# A minibinder on the helical face of MobC

Let's begin with the surface to be covered. Our target is MobC, a plasmid mobilization relaxosome protein from Pseudomonadota. The site runs along its helices and a connecting loop, where leucines, isoleucines and methionines lie among polar and charged side chains.

Here is the target sequence: MAHPIKEKDPTLKKRAGQAGVEANRKIRSKRFEIRFTPEEWVALQQRASEAGASSTAIYARSILLPSNHLADQETKAEHKLRVQLLASLGKIGSNINQIARALNRMKVWNDTTKGMFQELTKIQEGVNTISQLFKEKK

And here is our starting minibinder, 71 residues long: MTEAEASARIFEVFQMLLEEITTLDEARAYKREIAAEYAGNPDMLEVLGRLIDVFIHWMEEEEELRNHFGQ

A model of the two together, with the target as the first chain:
Amino acid sequence: MAHPIKEKDPTLKKRAGQAGVEANRKIRSKRFEIRFTPEEWVALQQRASEAGASSTAIYARSILLPSNHLADQETKAEHKLRVQLLASLGKIGSNINQIARALNRMKVWNDTTKGMFQELTKIQEGVNTISQLFKEKK
Amino acid sequence: MTEAEASARIFEVFQMLLEEITTLDEARAYKREIAAEYAGNPDMLEVLGRLIDVFIHWMEEEEELRNHFGQ
Repeated sequence: MAHPIKEKDPTLKKRAGQAGVEANRKIRSKRFEIRFTPEEWVALQQRASEAGASSTAIYARSILLPSNHLADQETKAEHKLRVQLLASLGKIGSNINQIARALNRMKVWNDTTKGMFQELTKIQEGVNTISQLFKEKK
Repeated sequence: MTEAEASARIFEVFQMLLEEITTLDEARAYKREIAAEYAGNPDMLEVLGRLIDVFIHWMEEEEELRNHFGQ
């Protein structure tokens, strides 16, 4: 049975960073100065206000270094897929557990069915691996 | 049904799922065939039904992944 792992991401190069929790602990130690005409400054302030930004500097940084609301859409799609994979892992895990209980009850827990059960758990591990790949992305 | 016969049949179904059943439609059809065959044997029906369901759920996730990355 070939599954998405054979088409898997060739590498997990990006660590799941602490970006969402600790990213803002770094002090902004670099500065970059831009000059505006008065008219440009007023327009920038108006755009910041219309976007609901708490300051012109915050707005300007969001344009130059977007926190990326388009990535929120991609993250939402990835989140949905991750939730579906976790639900499927739960269903697969429940079935595997109940198979083991039934094999014990029927007194057919032996080398043949143990080997089968070991292969079934590899399927479950494969789904878990894919879910971990999504957890490493923000 | 003896313990040896049950064990051999369970493994045979497992091998069919690994080697011959390649599509979701095939797996669902196979589940219906197994359900009909073992309607009078609740223990076998449970084991085999859940075994086939493992593969059905896995195939459903494989399809979801293809849709996600094939877009």

The binder's helix 1 meets the target from K107 to L120, while its helix 3 covers a longer stretch that includes target residues L81, I99, R105 and F134. Every structure and binding change here is a computational prediction, not an observation. In each round we mutate the best design so far, the parent, and compare the two.

## The middle of the site and its two ends

Round 1 is W58K, in helix 3, where the tryptophan rests against the target's I123 and V127. Predicted binding is far stronger, and this variant becomes the parent. The lysine keeps I123 and gives up V127. Its hydrocarbon stem may supply enough packing where the rigid ring fits awkwardly, though the contacts alone don't explain so large a gain.

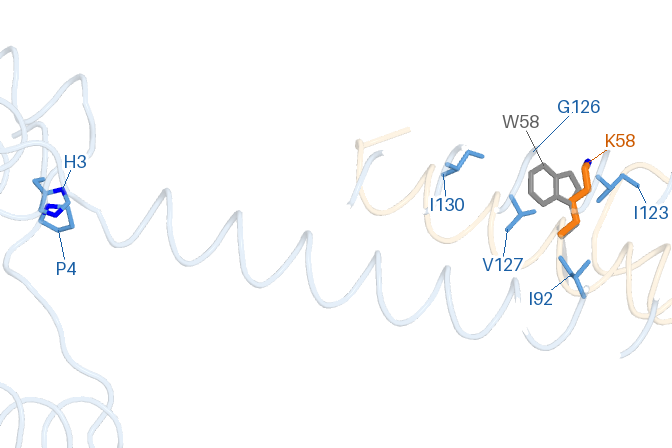
W58K near target residues I92, I123, V127 and I130, with the old side chain gray, the new one orange and the target's residues blue. Only one of the repeated predictions is pictured each time, with dashes for its possible hydrogen bonds; the text goes by what most predictions agree on, which may be fewer bonds.

Round 2 takes us to helix 1, with E3P and F14L. The binder's E3 lies against the target's K107 and V108, and F14 against its M116, E119 and L120. The pair is expected to reduce affinity greatly, so we keep the parent. The variant cannot be placed reliably on the target, leaving no new contacts to read. Proline may disturb the start of the helix, or leucine may underfill the ring's space.

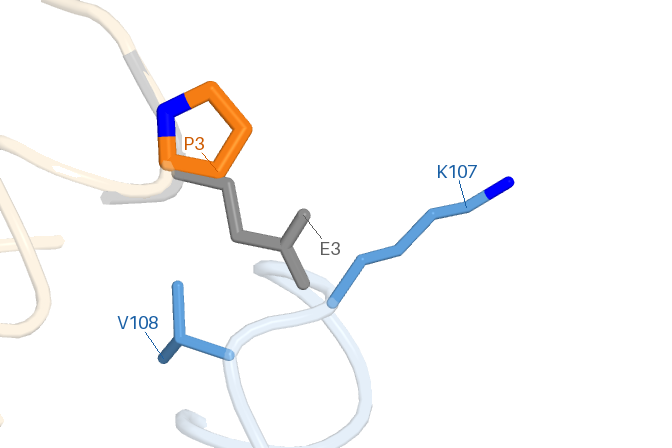
E3P beside target residues K107 and V108, with the variant laid onto the parent's pose.

In round 3 we try H68L, near the end of helix 3, where histidine touches the target's E78 and L81. Predicted affinity is about the same, and the parent stays. Leucine meets the target's I63 and L81, but the binder's L65 and F69 lose their respective contacts with target I130 and F134. Perhaps these gains and losses cancel.

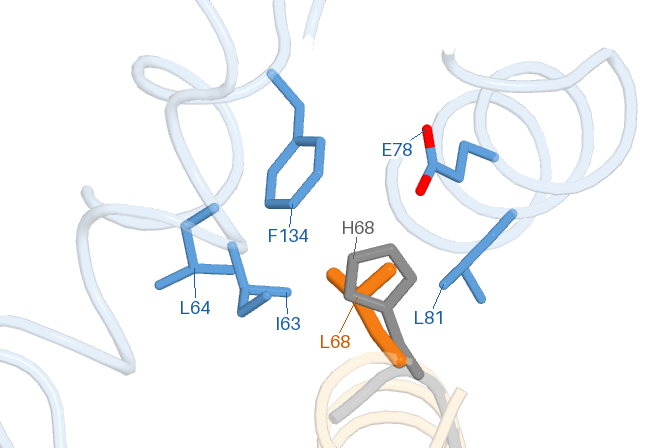
H68L among target residues I63, E78, L81 and F134, with the parent binder laid onto the new pose.

## Along helix 3

Round 4 combines L51V and D53P. L51 sits among the target's I99, M116 and L120, while D53 only grazes its N95. The variant is far inferior by the score, and we set it aside. Valine reaches only I99, although the binder's V54 and F55 pick up L120, and proline remains at the fringe of N95. A shorter side chain could leave a hydrophobic gap, and a mid-helix proline removes a backbone hydrogen bond. Either could be responsible.

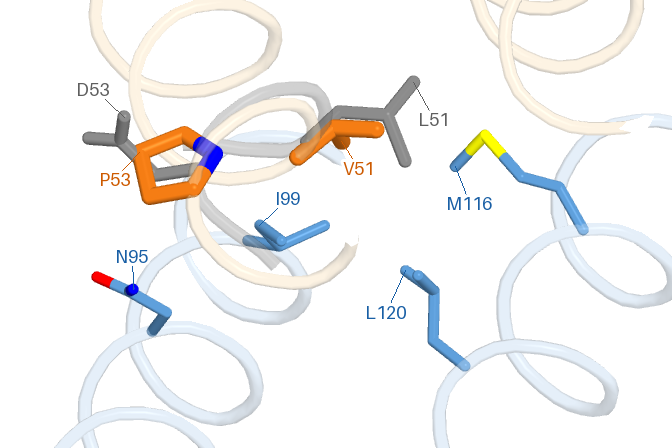
L51V and D53P with target residues N95, I99, M116 and L120.

Round 5 pairs M44Y with E61R, at positions touching the target's M106 and L85, respectively. Together they are predicted to diminish binding, and neither is kept. Both contacts survive, the arginine adds target S88, and the binder's F11 gains target M116. So we have more contacts and a poorer result, which those contacts don't explain.

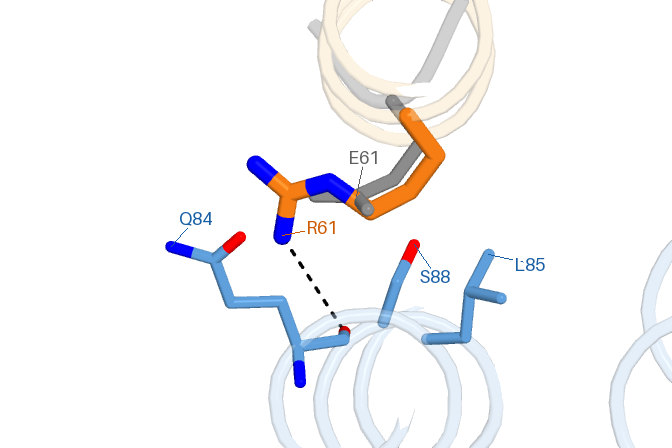
E61R beside target residues Q84, L85 and S88.

## Helix 1 and the patch around target M116

Round 6 makes a single mutation, F11I. In the current parent, this phenylalanine leans on the target's T112. Predicted binding is essentially unchanged, so the parent stands. Isoleucine touches T113 and M116 as well as T112, which suggests that this patch accepts an aliphatic side chain as readily as a ring.

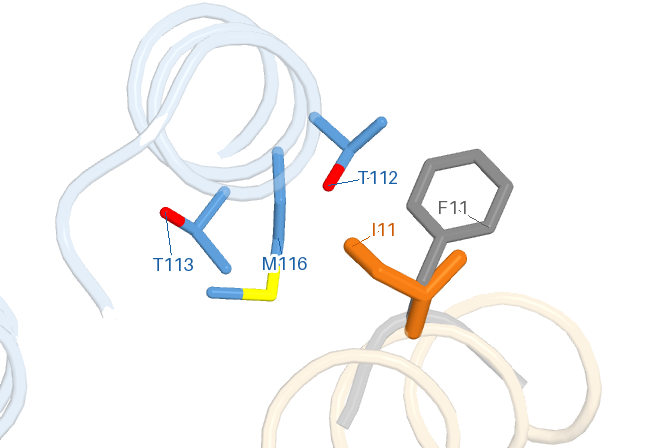
F11I with target residues T112, T113 and M116.

For round 7, consider I10K with F11Y. I10 contacts the target's M116, and F11 its T112. Predicted affinity is much lower, and we drop both mutations. No dependable model of the complex emerges. Lysine may be forcing a charge against a nonpolar surface, but the tyrosine's hydroxyl could also be costly to bury.

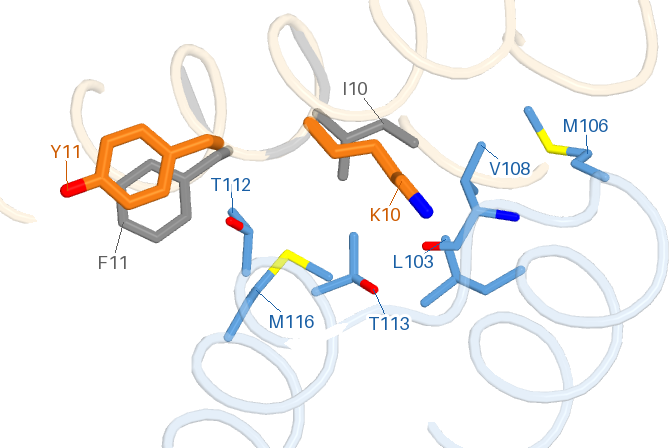
I10K and F11Y near target residues L103, M106, T112 and M116, with the variant laid onto the parent's pose.

Round 8 brings F11M and L18K. Again F11 starts against the target's T112, while L18 has no consistent partner on the target. This pair is predicted to boost binding, and it gives us a new parent. Methionine spans target T112, T113 and M116, and lysine forms a salt bridge with target E119. The binder's S7 also gains target V108, and its V47 gains target L103. Since isoleucine at 11 reaches the same residues without benefit, the salt bridge is an attractive explanation, but neither mutation is tested alone.

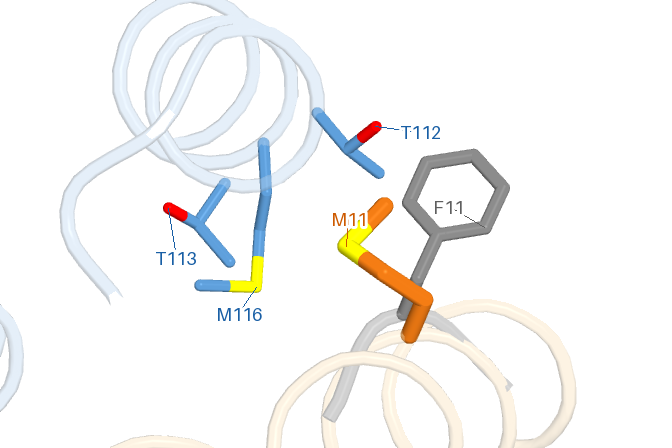
F11M with target residues T112, T113 and M116.

## Helix 3, from its tail to its middle

In round 9 we reverse a charge with E64R, where glutamate just brushes the target's L81 and Q84. The variant is level with the parent by the score and isn't carried forward. Arginine settles against Q84, so this position probably lies at an edge that tolerates either charge.

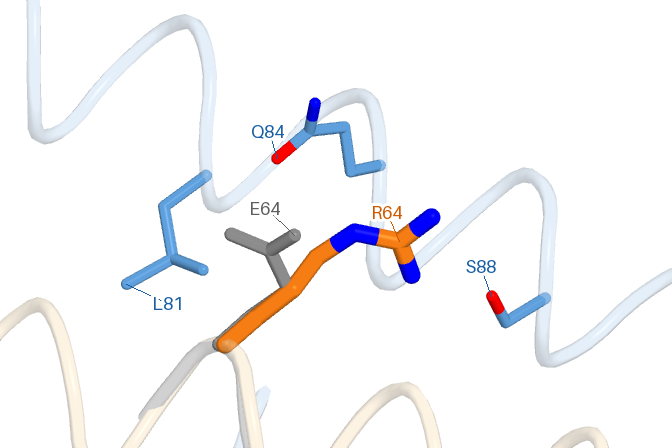
E64R near target residues L81, Q84 and S88.

Round 10 joins E61I to H68R. E61 touches the target's L85, and H68 its E78 and L81. Predicted affinity hardly moves, and we stay with the parent. Isoleucine keeps L85 and adds target S88 and V127. Arginine retains only L81, which the binder's E64 now contacts too. Both positions may be permissive, or the mutations may offset each other.

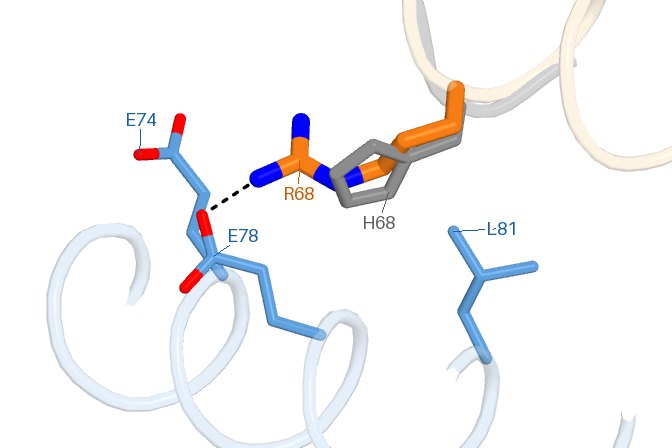
H68R beside target residues E74, E78 and L81.

Round 11 is R50A. This arginine hydrogen-bonds to the target's N95 and lies along its N95, Q98 and I99. The mutation is expected to leave affinity about where it is, and the parent remains. Alanine loses the hydrogen bond but keeps the same neighbors. Binder residues E46, V47 and V54 gain target A102, M106 and N95, respectively, while the binder's F55 loses target I123. A small repacking may compensate, or the hydrogen bond may be worth little.

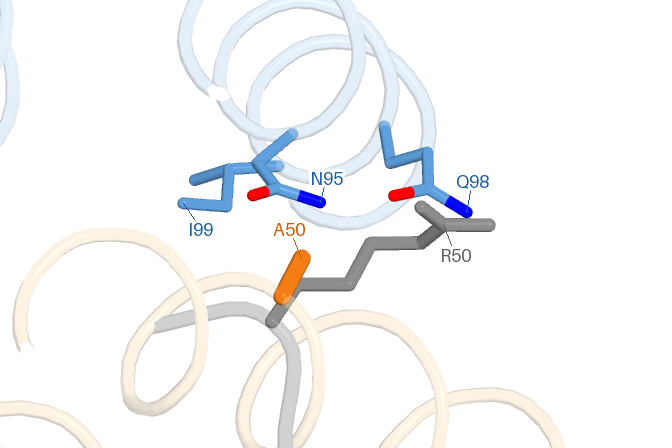
R50A with target residues N95, Q98 and I99.

Round 12 is L65G, at a leucine that sits against the target's I130 and F134. Predicted binding is weaker, so the leucine stays. Glycine makes no lasting contact with the target, and the binder's V47 loses target L103. The likely cost is lost hydrophobic packing, perhaps compounded by glycine's tendency to loosen a helix.

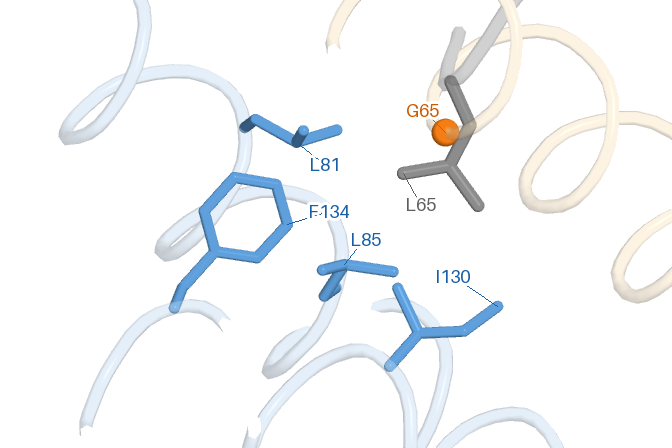
L65G among target residues L81, L85, I130 and F134.

## The rim near target N95 and the loop

In round 13, D53E lengthens a side chain that only skims the target's N95. We see no real change in predicted affinity, and we keep the parent. Glutamate makes the same glancing contact, as we might expect if it holds the same charge in a mostly exposed spot.

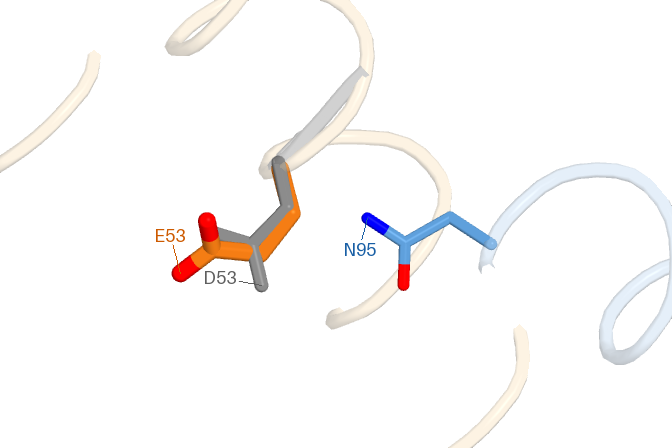
D53E beside target residue N95.

Round 14 tries A6F in helix 1, where alanine is just within reach of the target's M106 and V108. By the score the two designs are comparable, and the mutation isn't adopted. The ring's contact is just as marginal, and the binder's S7 loses V108. Presumably the added bulk finds no pocket to fill.

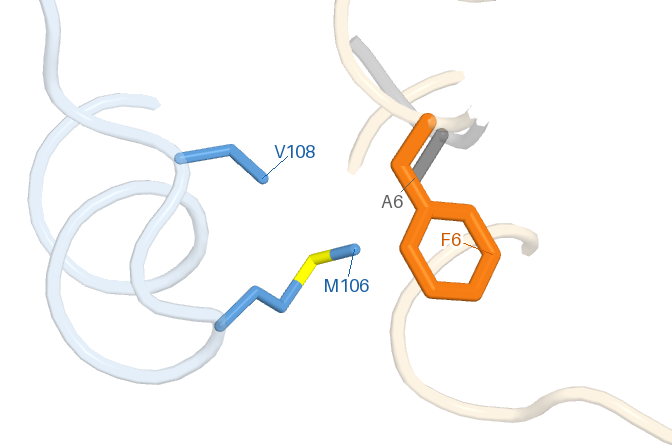
A6F near target residues M106 and V108.

Round 15 is D53Y, again replacing the aspartate at the edge of the target's N95. This is expected to reduce affinity, and the parent holds. Tyrosine now lies against target K91 and N95. Given that glutamate is tolerated, an acidic side chain may suit the neighborhood of that lysine, or the ring may crowd the rim.

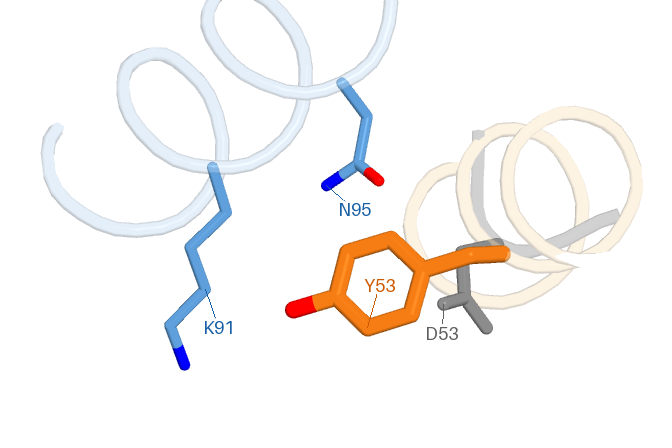
D53Y with target residues K91 and N95.

Round 16 adds a methyl group with S7T. The serine touches the target's V108 and hydrogen-bonds to its N110. Predicted binding is much the same, so serine stays. Threonine keeps the hydrogen bond and trades V108 for target T112, while the binder's H68 gains target A77 and its M11 loses target T113. Either small hydroxyl side chain seems to serve.

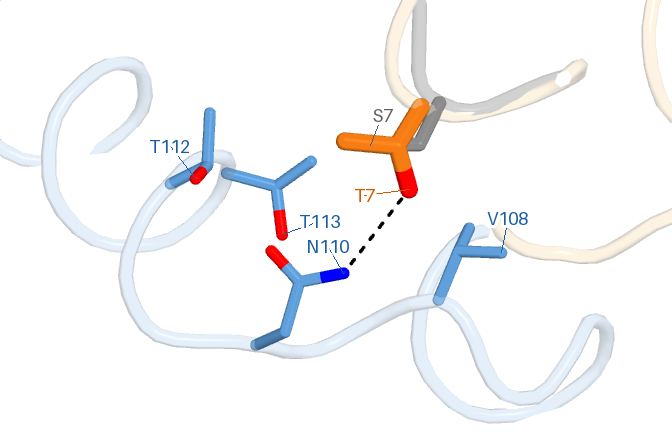
S7T among target residues V108, N110, T112 and T113.

## What MobC asks of a binder

The best design overall is the parent from round 8, carrying F11M, L18K and W58K. Its predicted affinity is far higher than that of the start, and its interface is modelled with confidence.

Here is its sequence: MTEAEASARIMEVFQMLKEEITTLDEARAYKREIAAEYAGNPDMLEVLGRLIDVFIHKMEEEEELRNHFGQ

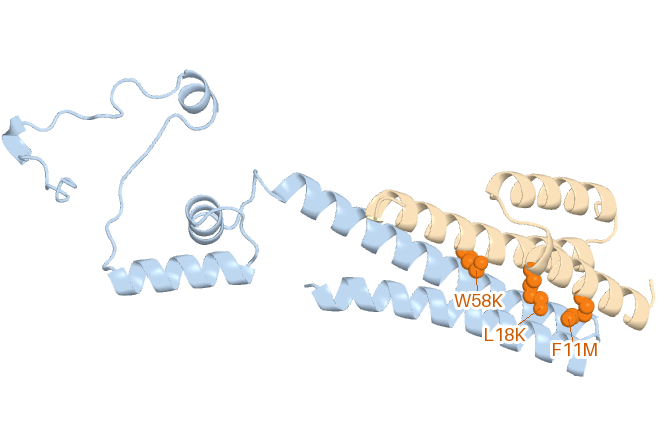
The whole final complex, with the target pale blue, the binder pale orange and the side chains changed by F11M, L18K and W58K as orange spheres.

So what do the predictions favor? First, hydrophobic coverage, with the binder's I10, F14 and L51 around the target's M116 and L120, and its L65 against target I130 and F134. Only L65 is tested alone, so the case for the others rests on paired mutations. At binder position 58, beside target I123, lysine is strongly preferred to tryptophan.

Second, they favor polar partners around that core. The best design has a small hydroxyl side chain at 7 for target N110, and acids at 43 and 46, which we never vary, for target R105. Lysine at 18, facing target E119, is favored together with methionine at 11. Binder positions 6, 50, 64 and 68 tolerate the replacements we try, without benefit.

Finally, the predictions argue against glycine at 65, tyrosine in place of an acid at 53, and the combination of M44Y and E61R. With less certainty about the individual cause, they also discourage prolines in the helices, a charge at 10, and smaller side chains at 14 and 51. On this surface, touching more of the target is no guarantee of stronger predicted binding.